# Shaping a minibinder against Bacillus subtilis YpbS

Let us begin with a proline. It sat in a loop of YpbS, an uncharacterized protein from Bacillus subtilis, with two hydrophobic residues before it and a threonine and two arginines after it. That loop and the neighboring helices formed the site for a 92-residue minibinder.

The target sequence: MSEVHKAISAHSSKQHEHIKAFMRLENMRELAIEEAVAKCRNDEPYTTDAINEITEQMNQLAKKGIVPTRRLVSKEMVREYVSRM

The starting binder: SKSLREYDRIEGIEIPDPKEAKKEALKFFNKLFKENVKKYKLNKEQQELLGDSMAEDFGYFLMFVGDRRDVERLKEKTKKIVEEIIKLFKAN

Predicted complex (target, then binder):
């Protein structure tokens, strides 16, 4: 049982690492979205490149651990969201 | 500020209702747990180890579920992790 407990603990530790990485990326992605939304609301030029670089990292992380994926964001999605604000 | 997960619903992307996703996942987890306890005659300590691991994975996932594919992926990954834990029980 001690070897079993060690293996389960290793799984838990690895999953905690994946969760921490996911939460950091999610927060960064939300900040990037807020920036794009703010620019769009102010009729300023904007892109979704920063959002999608983070999103791609999150989707790569999802291949390694038990964490969800996120959808890539287009400029049109941001514009539609702003139009409903 | 609002999450773009709300925006995904506006674009017609199917996102699981959090309550329905939680209910579906809980039903799956309970069934998988009970089946393995019975099949492999797990003792109390083994049941606690298995259940705690499954509960941890479940809790974190449901905080952040993105779409229907995430629910199916959760089920598949959970099955594999349970199989590995059972193998460890049998080897020790």
């Amino acid at each position: 049982m001690s070897e079993v407990h060690k293996a389960i603990s290793a799984h838990s530790s690895k999953q905690h690492e994946h969760i921490k990485a996911f939460m950091r990326l999610e927060n960064m992605r939300e900040l990037a979205i807020e920036e794009a939304v703010a620019k769009c609301r102010n009729d300023e030029p904007y892109t979704t490149d920063a959002i999608n670089e983070i999103t791609e990292q999150m989707n790569q992380l999802a291949k390694k651990g038990i964490v969800p994926t996120r959808r890539l964001v287009s400029k049109e999605m941001v514009r539609e969201y702003v139009s409903r604000m | 500020s609002k999450s773009l997960r709300e925006y995904d619903r506006i674009e017609g992307i199917e996102i699981p209702d959090p309550k329905e996703a939680k209910k579906e996942a809980l039903k799956f987890f309970n069934k998988l747990f009970k089946e393995n306890v019975k099949k492999y005659k797990l003792n109390k300590e083994q049941q606690e180890l298995l259940g705690d691991s499954m509960a941890e994975d479940f809790g974190y996932f449901l905080m952040f579920v993105g779409d229907r594919r995430d629910v199916e992926r959760l089920k598949e990954k959970t099955k594999k992790i349970v199989e590995e834990i059972i193998k460890l029980f049998k080897a020790n």

Every structure and outcome here came from a model's prediction, and none from an experiment. In each round, a script mutated the best design so far, which we will call the parent.

## Round 1: I10D and R73T

The binder's Ile10, in helix 1, grazed target Arg84, and its Arg73, in helix 4, grazed target Thr69. With I10D and R73T in place, the binder appeared to match the parent in predicted binding.

The new Asp10 brushed target Arg71, Thr73 found no lasting partner, and the binder shifted. Contacts gained near its N terminus may have offset others lost at the target loop. We kept the parent.

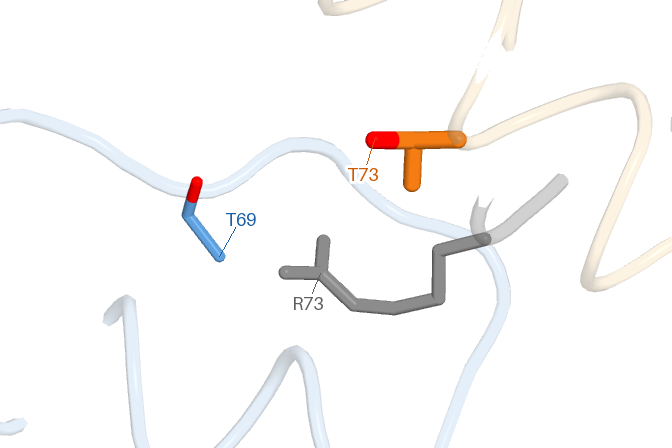
R73T beside target Thr69, with the old side chain in gray, the new one in orange and the target in blue. Each close-up shows one of several predicted models, with close polar atoms joined by dashes; some don't hold up in repeat predictions, and the text doesn't count them.

## Round 2: D70T

The binder's loop residue Asp70 rested against target Pro68 and hydrogen-bonded to both the backbone and side chain of target Thr69. Once the binder took on D70T, its predicted engagement was impaired.

The variant could not be placed reliably and was dropped. Perhaps threonine suited this loop less well than aspartate, although round 1 had lost the same hydrogen bonds without a net cost.

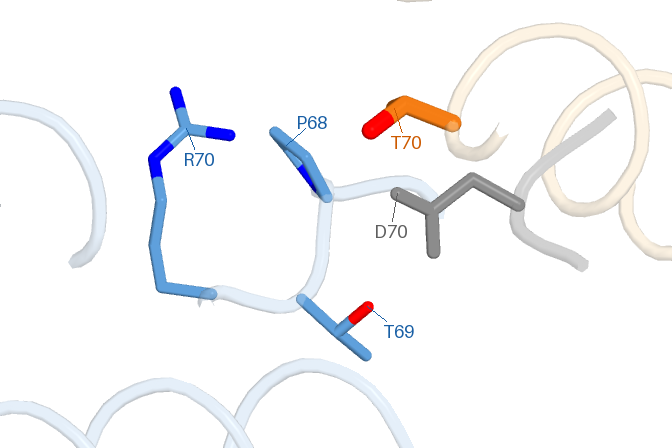
D70T with target Pro68, Thr69 and Arg70.

## Round 3: D67L

Asp67, in the binder's helix 3, had no consistent contact with the target. Introduced here, D67L was a neutral change for computed binding.

The leucine only skimmed target Arg70, probably burying too little surface to matter. The parent stayed.

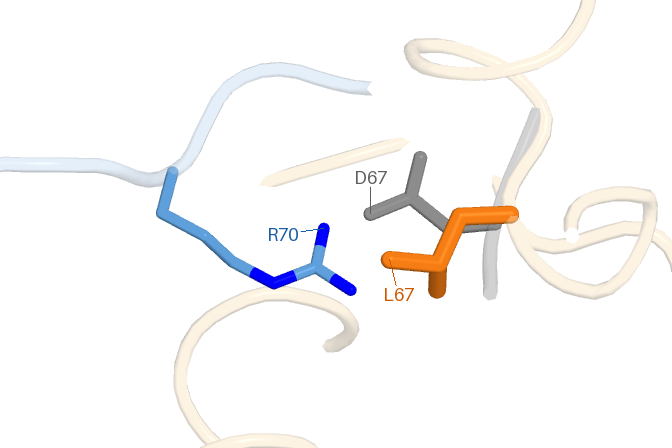
D67L near target Arg70, with the old binder laid onto the new pose.

## Round 4: I81N

Ile81, in the binder's helix 4, lay against target His11 and Ile66. For predicted binding, I81N was beneficial.

The asparagine lightly touched target His11, Gln15 and Ile66, while elsewhere binder Arg5 gained salt bridges to target Glu26 and Glu30. A small amide plausibly suited the polar histidine and glutamine better than a hydrocarbon did. This variant became the parent.

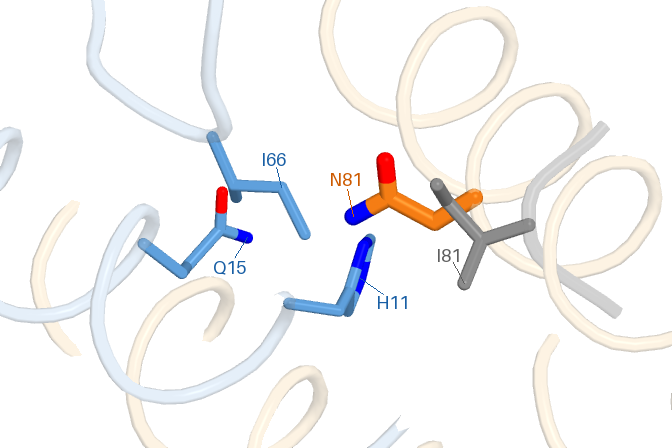
I81N among target His11, Gln15 and Ile66.

## Round 5: I10K and T78Q

The binder's Ile10 just reached target Arg84, and its Thr78, in helix 4, just reached target Ile66. Here I10K and T78Q were evaluated, and the result was modelled as a far looser binder than the parent.

No trustworthy pose emerged, so contacts could not explain the drop or pin it on either mutation. Both were discarded.

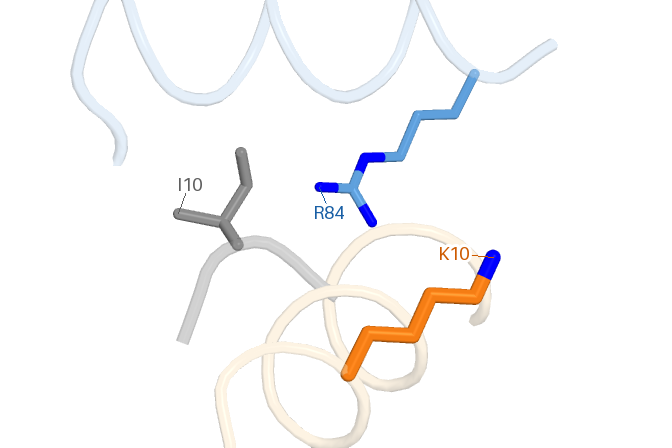
I10K near target Arg84, with the old binder laid onto the new pose.

## Round 6: R9A

Arg9, in the binder's helix 1, had no regular partner on the target. The R9A variant was predicted to leave the binder less able to bind.

Alanine made no contact either, but binder Arg5 lost its salt bridges. Any effect was presumably indirect, since nothing at position 9 accounted for it. We kept the arginine.

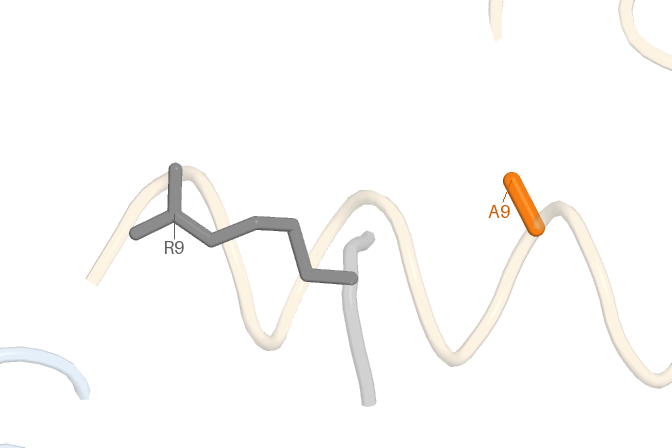
R9A, with the old binder laid onto the new pose and no target residue near enough to draw.

## Round 7: E11M

Glu11, also in the binder's helix 1, made glancing contact with target Arg71. With E11M in place, the modelled binder appeared to do about as well as the parent.

In a shifted pose, methionine nestled against target Ile33, Val78 and Tyr81 and made a backbone hydrogen bond to target Arg29. The loss of binder Arg5's salt bridges may have cancelled that gain. The parent stood.

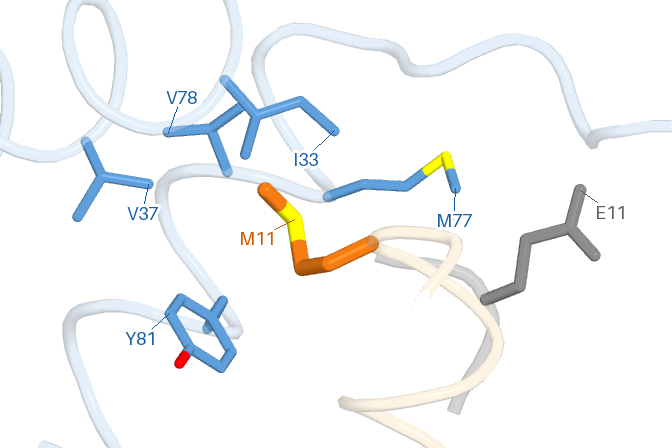
E11M with target Ile33, Val37, Met77, Val78 and Tyr81, the old binder laid onto the new pose.

## Round 8: Y60W and R69Q

Tyr60, in the binder's helix 3, leaned on target Gln15 and Ile19 and hydrogen-bonded to target His16. The binder's loop residue Arg69 pressed against the like-charged target Arg71. When the binder took on Y60W and R69Q, its predicted engagement was preserved.

The pose moved. Tryptophan kept the same three neighbors without the hydrogen bond, and glutamine let go of the target. Relief of repulsion may have balanced the lost bond. Neither mutation was retained.

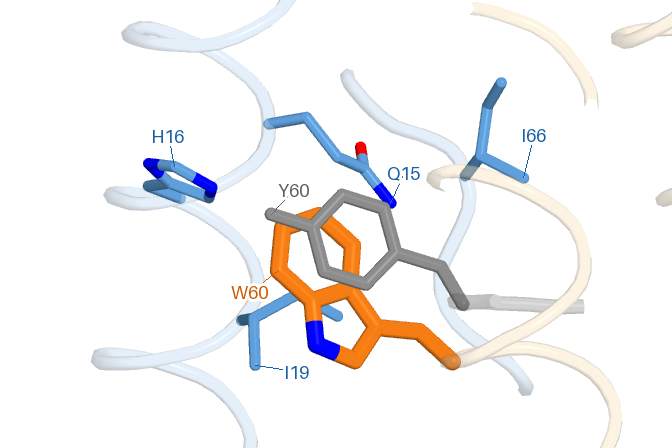
Y60W with target Gln15, His16, Ile19 and Ile66.

## Round 9: R73W

In this parent, binder Arg73 touched target Ala62 and hydrogen-bonded to the target backbone at Ala62 and Val67. Introducing R73W was neutral for predicted binding.

Tryptophan covered target Ile66, Val67 and Pro68 and kept the bond to Val67, but the binder shifted and its Arg5 salt bridges broke. It looked like an even trade, and the parent remained.

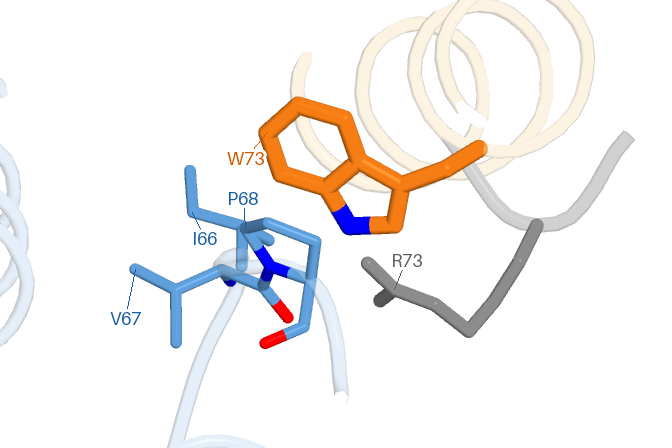
R73W with target Ile66, Val67 and Pro68, the old binder laid onto the new pose.

## Round 10: R73K

The same binder arginine, with its bonds to the target backbone, now became lysine. For computed binding, R73K was very harmful.

There was no dependable pose to inspect. Lysine preserved the charge, and both tryptophan and the threonine of round 1 had been tolerated, so the contacts left this result unexplained. The mutation was dropped.

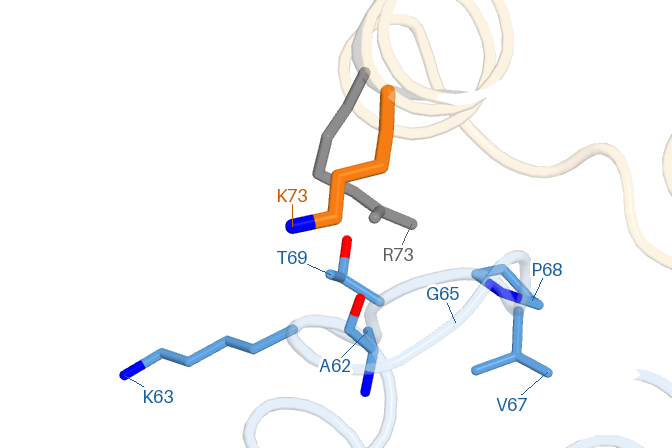
R73K with target Ala62, Lys63, Gly65, Val67, Pro68 and Thr69.

## Round 11: Y60W and D70V

Binder Tyr60 met target Gln15, His16 and Ile19, while binder Asp70 touched target Pro68 and hydrogen-bonded to target Thr69. The pair under evaluation was Y60W and D70V, and it gave a looser predicted binder than the parent.

The pose shifted, and tryptophan sat much as in round 8. Valine touched target Val67 and Pro68 but made no bonds to Thr69. Round 2 made the missing aspartate the likelier cause, though this pair could not establish that. We kept the parent.

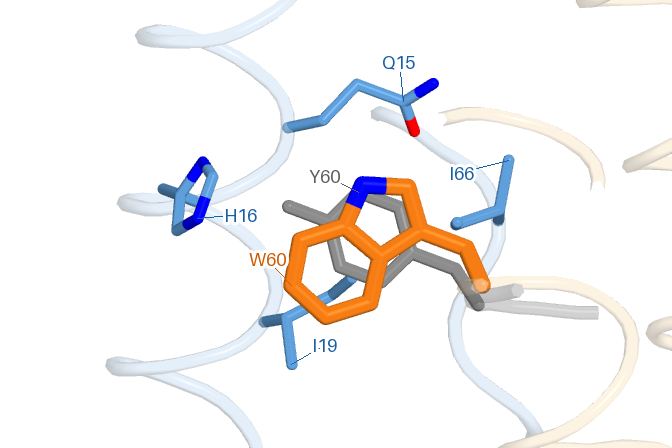
Y60W beside target Gln15, His16, Ile19 and Ile66.

## Round 12: R68G and R69S

In the binder's loop, Arg68 had no stable target contact, and Arg69 lay against target Arg71. Together, R68G and R69S were predicted to leave the binder far better able to bind.

Glycine made no contact, and serine settled against target Pro68. Removing two positive charges near the target's arginines may have eased repulsion, and glycine may have let the loop bend more freely. Remember, though, that round 8 had removed Arg69 without a gain, so neither mutation could claim the credit alone. Both entered the new parent.

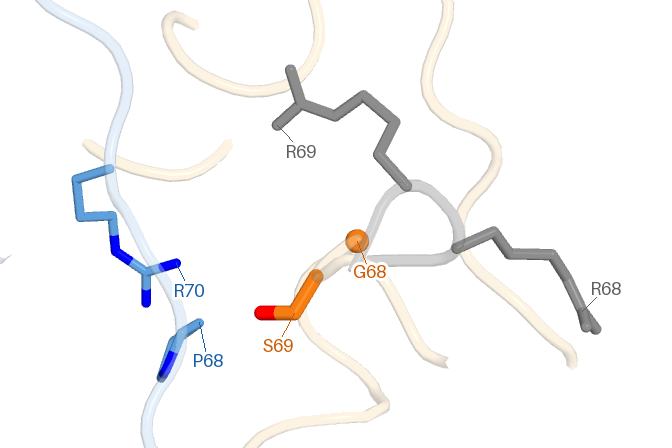
R68G and R69S near target Pro68 and Arg70, with the old binder laid onto the new pose.

## Round 13: R73E

By now, binder Arg73 hydrogen-bonded to the backbone of target Ala62 and rested on target Thr69. With R73E in place, the binder was predicted to outbind the parent.

Glutamate lay against target Pro68 and Thr69, bonding to that threonine's backbone and side chain. A carboxylate can accept hydrogen bonds from both an amide and a hydroxyl, which probably fitted this spot better than the other residues tried. We carried it forward.

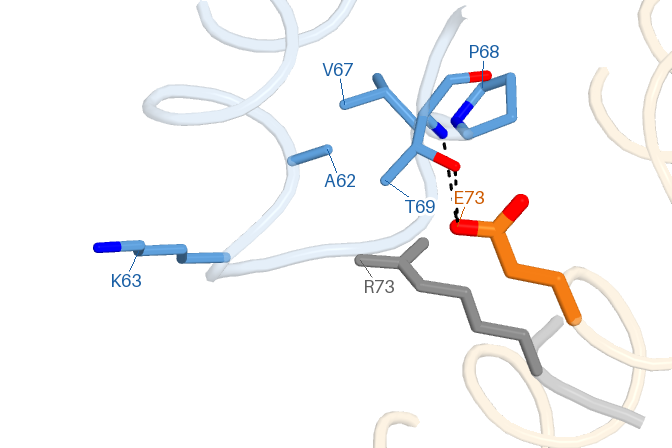
R73E with target Ala62, Lys63, Val67, Pro68 and Thr69.

## Round 14: E11L and D67L

Binder Glu11 grazed target Arg71. Binder Asp67 now formed a salt bridge with target Arg70 but also sat near the like-charged target Glu26. When the binder took on E11L and D67L, its predicted engagement was slightly enhanced.

The new Leu11 met target Arg71 and Met77, while Leu67 met target Met23 and made a backbone hydrogen bond with target Arg70. Covering two methionines may have helped. D67L alone had been neutral in an earlier parent, so the credit stayed with the pair, and both were kept.

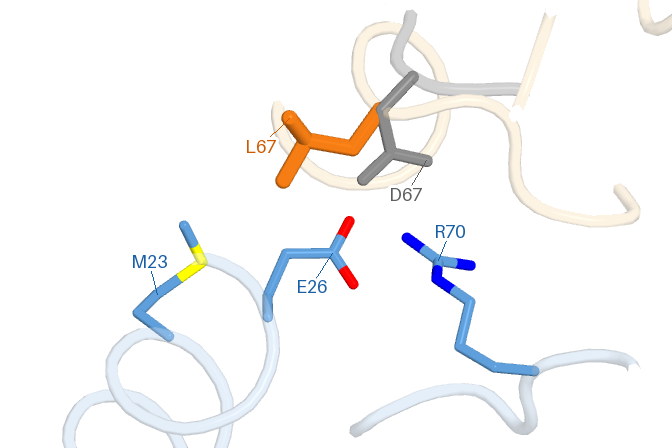
D67L with target Met23, Glu26 and Arg70.

## Round 15: L67E and S69Y

The binder's Leu67 touched target Met23, its Ser69 touched target Pro68, and both hydrogen-bonded with target Arg70. Introduced together, L67E and S69Y were a slight setback for predicted binding.

Tyrosine reached target Phe22, Pro68 and Arg70 and bonded to target Glu26, but glutamate scarcely met the methionine. Losing the leucine's packing may have outweighed the tyrosine's gains, though the two were not separated. The parent stayed.

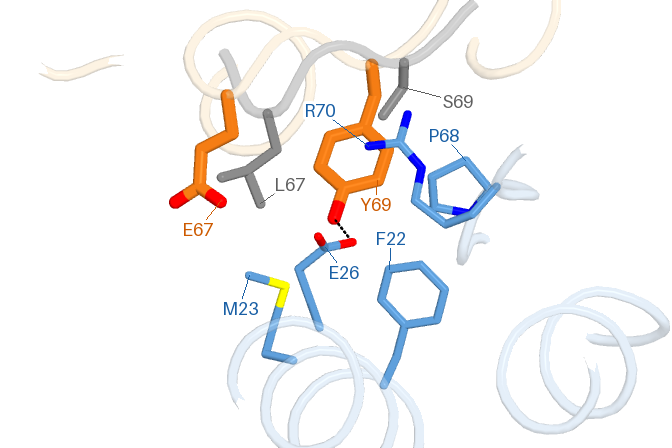
L67E and S69Y with target Phe22, Met23, Glu26, Pro68 and Arg70.

## What the predictions favored

The best design came from round 14 and carried E11L, D67L, R68G, R69S, R73E and I81N. Its predicted binding was far better than that of the start, and its interface was modelled with confidence.

Its sequence: SKSLREYDRILGIEIPDPKEAKKEALKFFNKLFKENVKKYKLNKEQQELLGDSMAEDFGYFLMFVGLGSDVEELKEKTKKNVEEIIKLFKAN

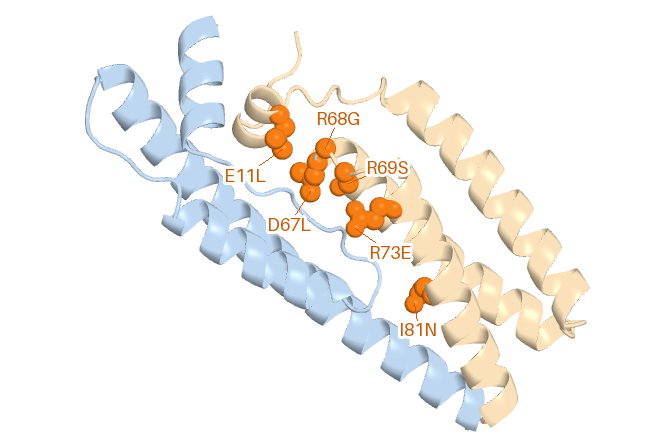
The final complex, with the target in pale blue, the binder in pale orange and side chains that differ from the start as orange spheres.

So what did this target want? Around our proline, target Pro68, the predictions favored hydrophobic cover from binder Phe64 and Leu74, with binder Lys77 and Glu73 bonding to the target backbone. They also favored a small, uncharged pair at binder positions 68 and 69.

Along the target helices, binder Tyr60, Ile85, Leu88 and Phe89 supplied packing, while the polar Glu56, Asp57 and Asn81 bonded to the patch formed by target His11, Ser12 and Gln15. The binder's Tyr7 and Ile10 covered the surface around target Val73, and its paired leucines at 11 and 67 added a little beside the target's methionines.

The predictions argued against replacing binder Asp70 with threonine or trimming Arg9 to alanine, and mildly against L67E with S69Y. They also disfavored Y60W with D70V. Most strongly, they favored avoiding lysine at binder position 73 and the combination of I10K with T78Q.